# A nanobody built around a glutamate

On a helix of the topology modulation protein from Bacilli sits a glutamate that the starting nanobody met with both hydrogen bonds and a salt bridge. Beside it lay a nonpolar stretch of the same helix, while the nanobody's CDR3 loop reached across to neighboring loops and helices. All structures and outcomes here were computed with a structure prediction model, and real binding may differ.

Target sequence: MRKIILIGSGGSGKSTLARAMGKKLGYPVDHLDTLLWRPNWEAVSREEQRQIQHMLTSRDTWIIDGNYGGTLDLRIKAADTIIFLDLPRTICLYRALKRTWRYRKTGRPDMAADCPEKLSFDFLKWIWRFPIDKRPSILSTLKATSDKQIIHLTSRRAVKQFLQSLPEA

Starting nanobody: QVQLQESGGGLVQSGGSLRLSCAASRNISDFDLMGWYRQAPGNQRELVASILQSGLEVYVDSVKGRFTISRDIAENTVYLQMNSLNPEDTAVYYCKGLKTVLFSPFLYWGKGTQVTVSS

This is the structural model for those sequences.
């Protein structure tokens, strides 16, 4: 595996897994999930988004964390390995909320004005609706993909076991 | 609050070079993306170049090979080296920073610096 995408709901732990894999394999890691979510999409122009994805996928080795649906098929086409973190929506929501609470407790005093006081309702709704709005089409796409390595992780234990199975770079 | 301050603009003849600087008031390694946009009179602000947190450089097609974006993390500064300038590059150049905190984007702009390329 050399060109790896991670997909899944917000709060699924994609960014954590991507960083750990990048360290073990010695691959560059890029986290697009927060940049490409619908509110973040409006902050990055369509031309900038296109250029970012082109440059990222043109490298010899890469790990990309991100699953924005408008361009997911382009990333799937460029990848040799697809990792779907398919954790239950309740776990994903809990982890997103826990991360917010942890960040506030450990945040720097000089960052208090930049720290969100609450998560966006649209983002929490997106997490909750992921099994309805996104998961079925992801599963259909993965089932139709025959030339890629598919890694479907449905539990935290499966994620841990997968990460432990990777060679050290 | 994050502050972005551009410098290095000015008047240059066609074929010339300029180096723009964008000094940030905070550690630039914390940004998901920093970059340069430009706006000519009567036009929308358009992408010129961006640099991701990973160091990956992104350019619009019209500046590839002529412009180079770079950063100095120790100086909290992002640079745009502009070579082989032509009159179509005349615009106000803006520094942009995008920082995402707990899934909420925060977008920062500088005040802009004028670049004028004479024929």
């Amino acid at each position: 595996m050399r060109k790896i995408i991670l997909i899944g709901s917000g709060g699924s732990g994609k960014s954590t897994l991507a960083r750990a894999m990048g360290k073990k394999l010695g691959y560059p890691v890029d986290h697009l999930d927060t940049l490409l979510w619908r509110p973040n999409w409006e902050a990055v122009s369509r031309e900038e988004q296109r250029q970012i994805q082109h440059m990222l996928t043109s490298r010899d080795t890469w790990i990309i964390d991100g699953n924005y649906g408008g361009t997911l098929d382009l990333r799937i086409k460029a990848a040799d390995t697809i990792i779907f973190l398919d954790l239950p929506r309740t776990i994903c929501l809990y982890r997103a909320l826990k991360r917010t609470w942890r960040y506030r407790k450990t945040g720097r005093p000089d960052m208090a004005a930049d720290c969100p006081e609450k998560l966006s309702f649209d983002f929490l709704k997106w997490i909750w609706r992921f099994p309805i709005d996104k998961r079925p089409s992801i599963l259909s796409t993965l089932k139709a993909t025959s030339d890629k390595q598919i890694i479907h992780l449905t539990s935290r234990r499966a994620v841990k076991q997968f990460l432990q199975s990777l060679p050290e770079a | 609050q994050v502050q972005l301050q551009e410098s290095g603009g000015g008047l240059v003849q066609s074929g010339g070079s300029l180096r723009l600087s964008c000094a940030a008031s905070r550690n630039i390694s914390d940004f998901d993306l920093m970059g340069w946009y430009r706006q000519a009179p009567g036009n929308q602000r358009e992408l010129v170049a961006s640099i991701l947190q990973s160091g990956l450089e992104v350019y619009v097609d019209s500046v590839k090979g002529r412009f180079t974006i770079s950063r100095d993390i120790a100086e909290n500064t992002v640079y745009l080296q502009m070579n082989s300038l032509n009159p179509e590059d005349t615009a106000v150049y803006y520094c942009k920073g995008l920082k995402t905190v707990l899934f909420s984007p925060f977008l920062y702009w500088g005040k802009g610096t004028q670049v004028t390329v004479s024929s």

Residues are numbered sequentially along each chain, without an antibody numbering scheme, which makes that glutamate target E48. Each round mutated the best binder so far, the incumbent, and was judged against it.

## CDR3 and its neighbor CDR2

Round 1 changed L to V at position 98, where the CDR3 leucine rested on target L35. The prediction was essentially unchanged, so the starting design stayed. Valine kept L35 and added target A43, suggesting that a smaller nonpolar side chain could do the same job.

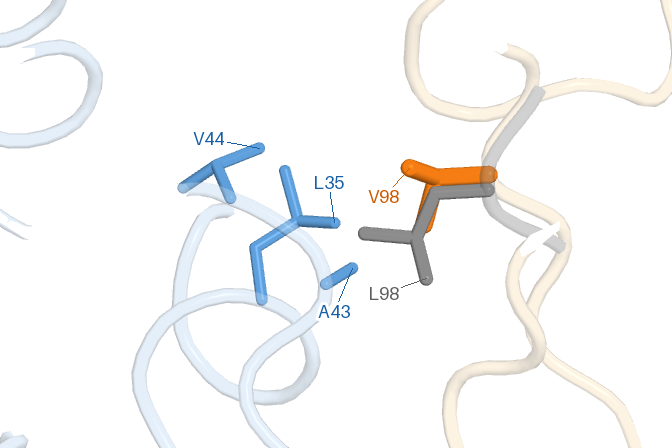
L to V at position 98, with the old side chain gray, the new one orange, and target L35, A43 and V44 blue. Throughout, dashed lines are the polar contacts of just the one model drawn; the text counts only contacts that most of the models share.

Round 2 paired L to Y at position 52 in CDR2 with F to I at position 103 in CDR3. The leucine had touched target I52, and the phenylalanine target R99 and F123. The result was a predicted loss, and both were dropped. The binder could not be placed reliably, leaving no contacts to show which mutation was responsible.

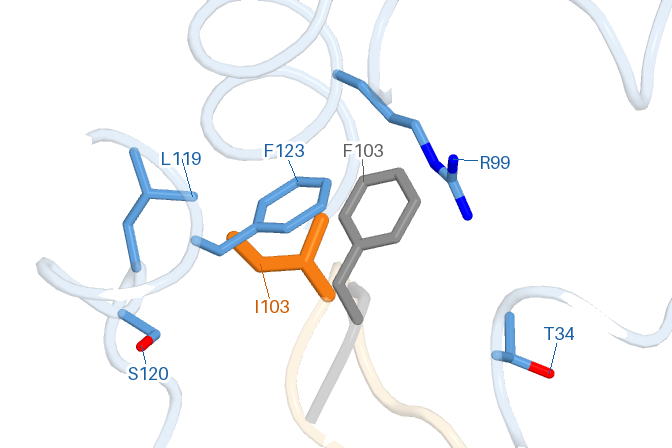
F to I at position 103, with target T34, R99, L119 and F123.

In round 3, F to L at position 103 alone replaced the ring lying against target R99 and F123. This came out level with the incumbent and was not kept. Leucine held on to F123 but gave up R99, so the aromatic ring appeared dispensable.

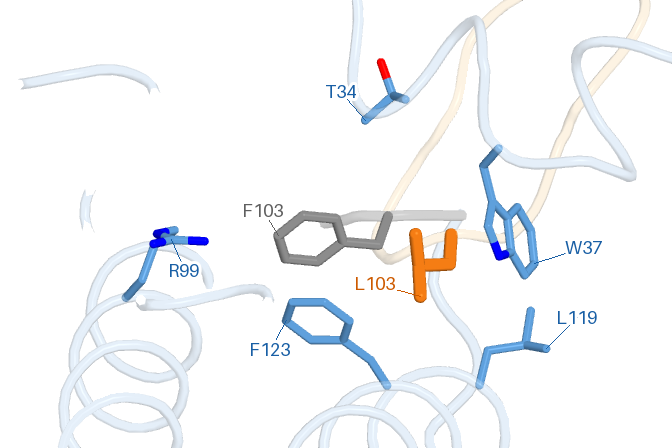
F to L at position 103, with target W37, R99, L119 and F123.

Round 4 tried S to P at position 104, a CDR3 serine that only grazed target P116. Neither gain nor loss was predicted, and serine stayed. Proline made no lasting contact, and binder L98, L102 and F103 each shed some packing, apparently at little cost.

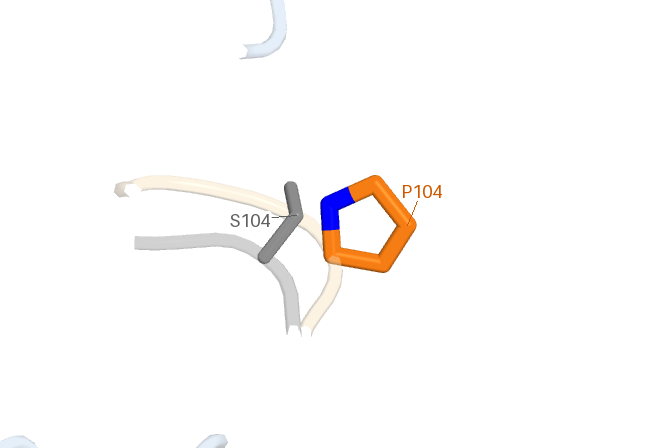
S to P at position 104, with the old binder laid onto the new pose.

Round 5 combined L to F at position 52, beside target I52, with L to S at position 102, which had leaned on target T100 and Y103. A large predicted loss ruled the pair out. No dependable pose emerged. Crowding by the new ring or removal of nonpolar surface from CDR3 could have contributed.

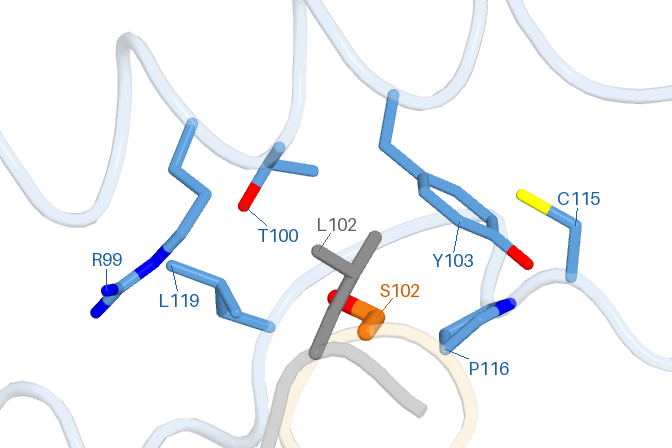
L to S at position 102, laid onto the earlier design's pose near target T100, Y103, C115 and L119.

Round 6 made K to L at position 99, where the CDR3 lysine brushed target D114. The prediction held steady, as did the incumbent. Leucine found no stable partner, and the lysine's opposite charge had probably contributed little at such a glancing contact.

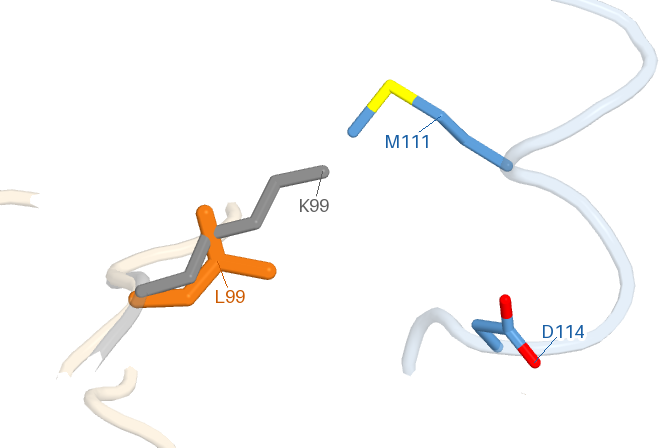
K to L at position 99, with target M111 and D114.

Further along CDR3, round 7 changed F to L at position 106, whose ring lay on target P116. It was a predicted tie, and phenylalanine remained. Leucine had no consistent contact with the target, which suggested that this packing was peripheral.

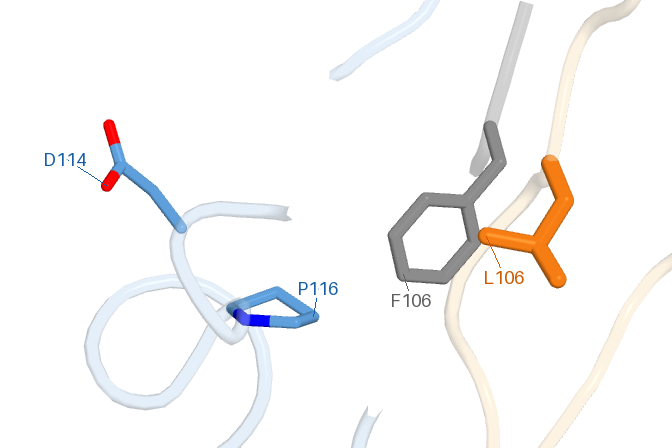
F to L at position 106, with target D114 and P116.

## The salt bridge and the helix beside it

Round 8 changed K to R at position 96, at the base of CDR3. The lysine had formed a salt bridge with target E48 and a hydrogen bond to the backbone of target A43. This brought a predicted gain, and the variant became the incumbent.

Arginine kept the salt bridge without the backbone bond. Binder L33 gained packing on target V44 and I52, and binder F103 on target W37, while binder L98 left target L35. Arginine's longer reach and broad charged tip may have held E48 while letting nearby nonpolar residues settle better.

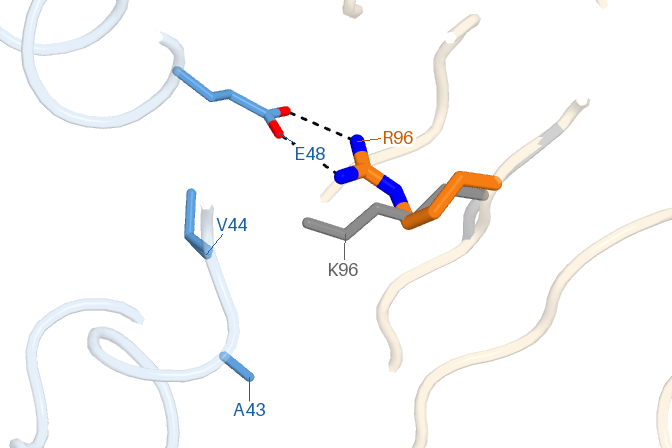
K to R at position 96, with target A43, V44 and E48.

Round 9 made L to V at position 33 in CDR1 and L to A at position 52. The first leucine had nestled among target L35, V44 and I52, and the second also touched I52. The predicted loss was large, and neither was retained. There was no trustworthy pose; shortening both side chains may have left this nonpolar patch poorly covered, though their effects could not be separated.

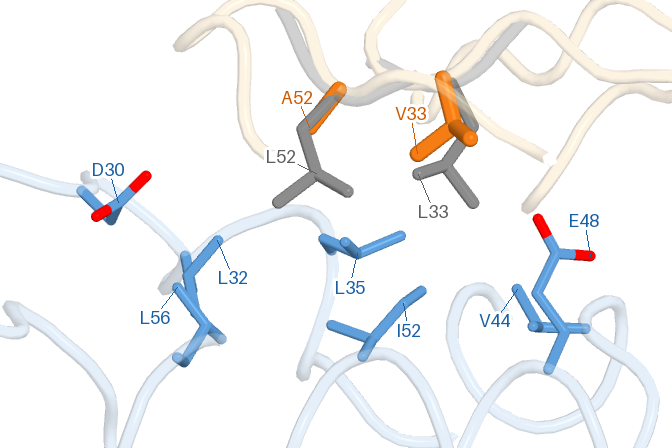
L to V at position 33 and L to A at position 52, laid onto the earlier design's pose near target L35, V44, I52 and L56.

## CDR1 and the tip of CDR3

Round 10 tested D to Y at position 32, a CDR1 aspartate in faint contact with target T34 and L35. With no appreciable predicted change, the incumbent stood. Tyrosine lay against target H31 and T34, and binder F103 reached target A96. However, F103 left target T34 and W37, and binder L33 left target V44, so the changes may have canceled out.

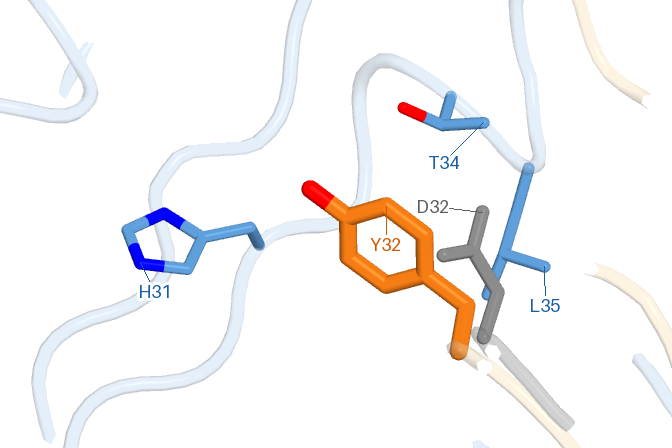
D to Y at position 32, with target H31, T34 and L35.

Round 11 joined D to L at position 32 with F to L at position 103. The aspartate had skimmed target T34 and L35, while the phenylalanine by then rested on target T34, W37 and F123. Together they produced a predicted gain, and both were carried forward alongside R96.

Binder L32 packed against target T34, L35 and N40, and binder L103 against target W37 and L119, although some contacts around target D110 to C115 disappeared. Leucine plausibly suited the surface near L35 better than a charged aspartate did. The mutation at 103 had been neutral in round 3, but on a different incumbent, so the credit belonged to the pair.

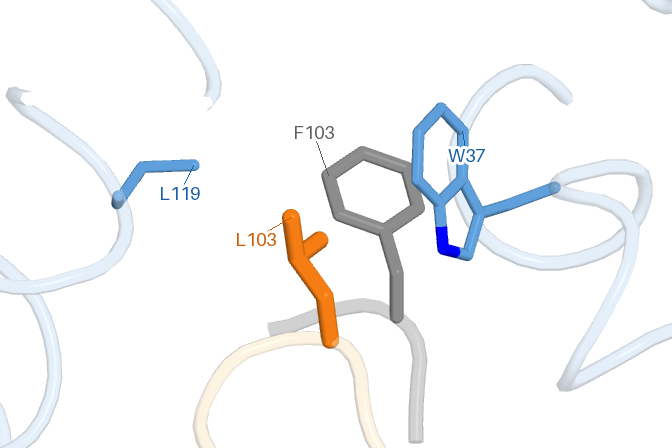
F to L at position 103, with the old binder laid onto the new pose beside target W37 and L119.

Round 12 introduced L to P at position 102, whose leucine now lay on target D114 and C115. The variant was predicted to do about as well and was set aside. Proline made no persistent contact, and binder L103 slipped off target L119, hinting that the loop tip had some slack.

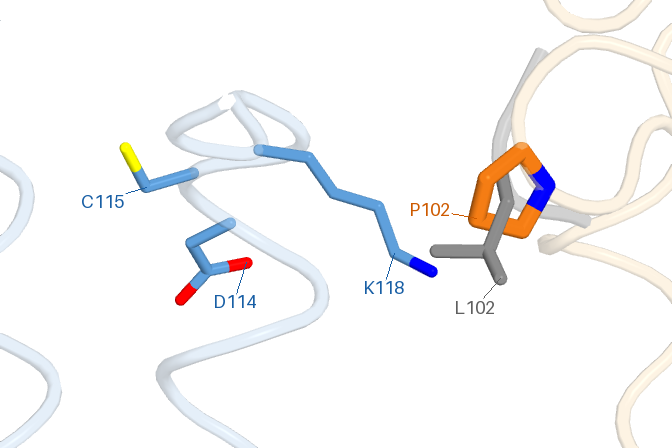
L to P at position 102, with target D114, C115 and K118.

Round 13 changed L to A at position 102, replacing the same leucine on target D114 and C115. Again the prediction hardly moved, and leucine stayed. Alanine also lost touch with the target, and binder L103 again left target L119. With such different replacements tolerated, this side chain seemed to carry little of the interface.

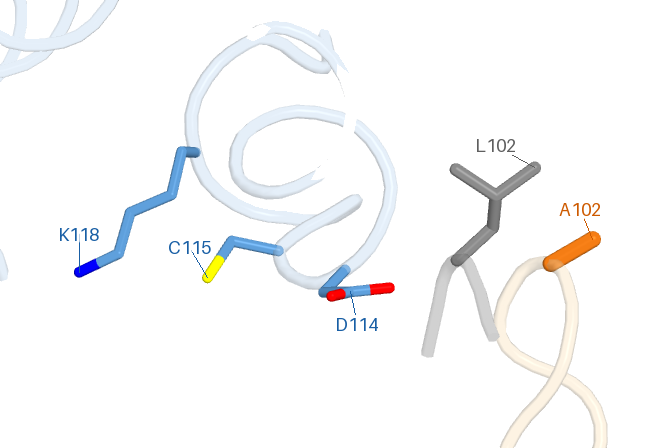
L to A at position 102, with target D114, C115 and K118.

## Along the helix from target E48 to L56

Round 14 made Y to H at position 59, a CDR2 tyrosine just within reach of target Q51. The predicted outcome was a draw, leaving the incumbent in place. Histidine touched Q51 just as lightly, as might be expected at the rim of an interface.

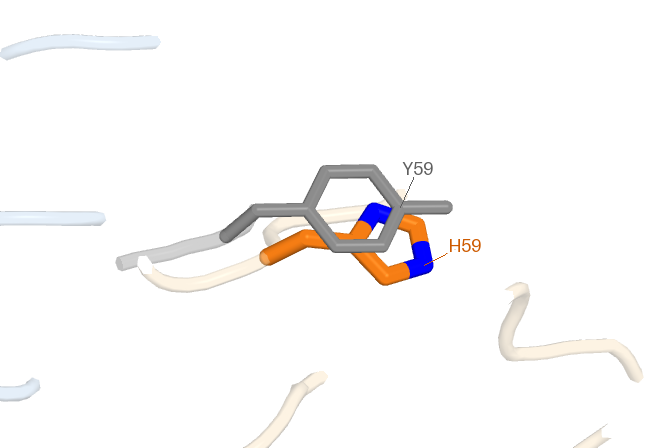
Y to H at position 59 of the binder.

Round 15 changed L to E at position 33, the leucine seated among target L35, V44 and I52. It was rejected with a large predicted loss. The binder no longer had a convincing pose. Burying a carboxylate among nonpolar side chains costs it its water, and nearby target E48 probably added repulsion.

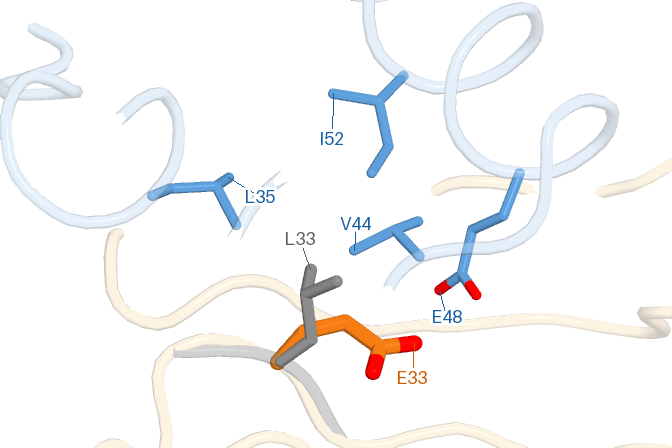
L to E at position 33, laid onto the earlier design's pose near target L35, V44, E48 and I52.

Round 16 combined S to D at position 50 with Y to R at position 59, both in CDR2. The serine had hydrogen-bonded to target E48, and the tyrosine had brushed target Q51. A large predicted loss followed, and the incumbent stayed.

Aspartate put a negative charge beside E48 in place of the hydrogen bond. Binder L33 came away from target V44 and I52, and binder Y37 lost its hydrogen bond to target S45. Since the arginine still only grazed Q51, repulsion at position 50 was the likelier cause, though it was not tested alone.

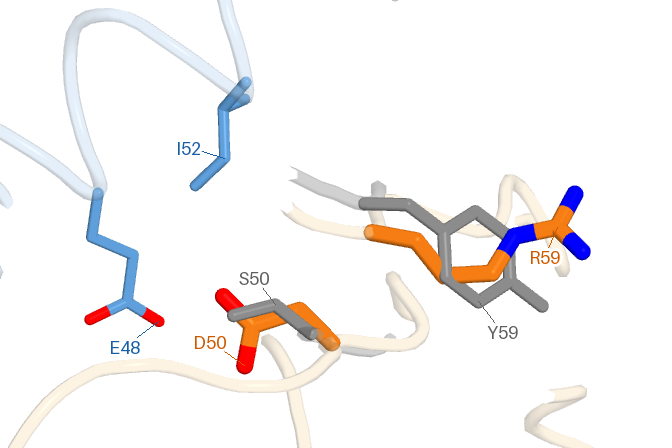
S to D at position 50 and Y to R at position 59, with target E48 and I52.

Round 17 changed L to V at position 56, where the CDR2 leucine spanned target M55, L56 and R59. A predicted gain made this the new incumbent. Valine touched only target L56, while binder L52 shifted from target L35 to target L56, and binder L107 reached target A43. The shorter side chain may have let the binder seat better, since its own contacts did not explain the gain.

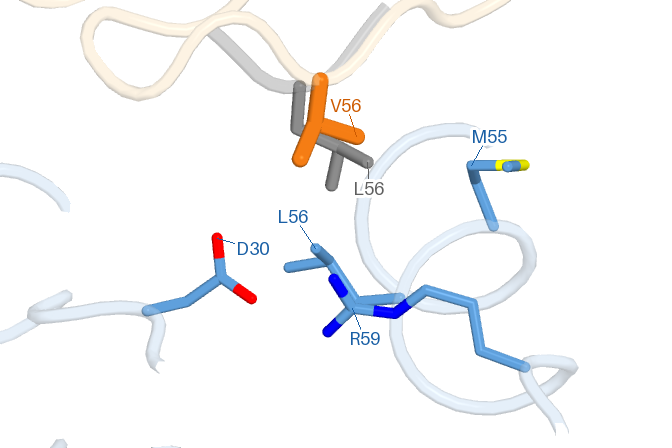
L to V at position 56, with target D30, M55, L56 and R59.

## The whole interface

The best design was the round 17 variant, carrying D to L at position 32, L to V at position 56, K to R at position 96 and F to L at position 103. It represented a large predicted gain over the start, with moderate confidence in its modelled interface.

Final nanobody: QVQLQESGGGLVQSGGSLRLSCAASRNISDFLLMGWYRQAPGNQRELVASILQSGVEVYVDSVKGRFTISRDIAENTVYLQMNSLNPEDTAVYYCRGLKTVLLSPFLYWGKGTQVTVSS

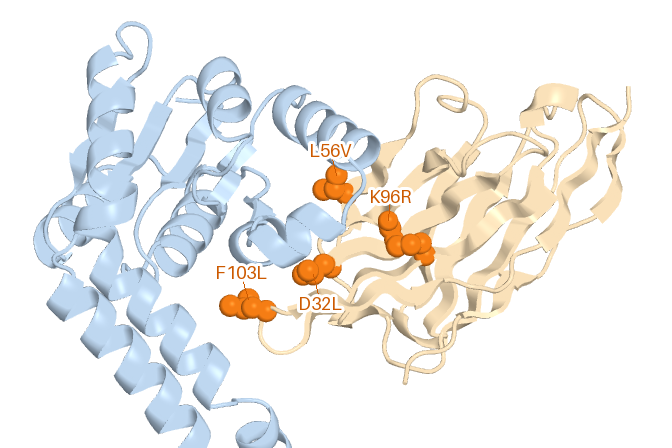
The final complex, with the target pale blue, the binder pale orange and the side chains that differ from the start as orange spheres.

The predictions favored surrounding target E48 with positive charge and hydrogen bond donors: arginine at binder position 96, with the hydroxyls of S50 and framework Y37. Binder S54 also kept a hydrogen bond to target D30, though neither S54 nor Y37 was varied.

Around that polar center, they favored aliphatic side chains. Binder L33 covered target L35, V44 and I52, while binder L52 and a compact V56 lined the helix alongside the untested L47 and V58. Leucines at binder positions 32 and 103 were favored as a pair. Single mutations at 59, 98, 99, 102, 104 and 106 made little difference.

The predictions argued against acidic residues near target E48, directly at binder position 33 and probably at 50. They also counseled keeping leucine at binder position 52, since every larger or smaller replacement accompanied a predicted loss, though always together with a second mutation.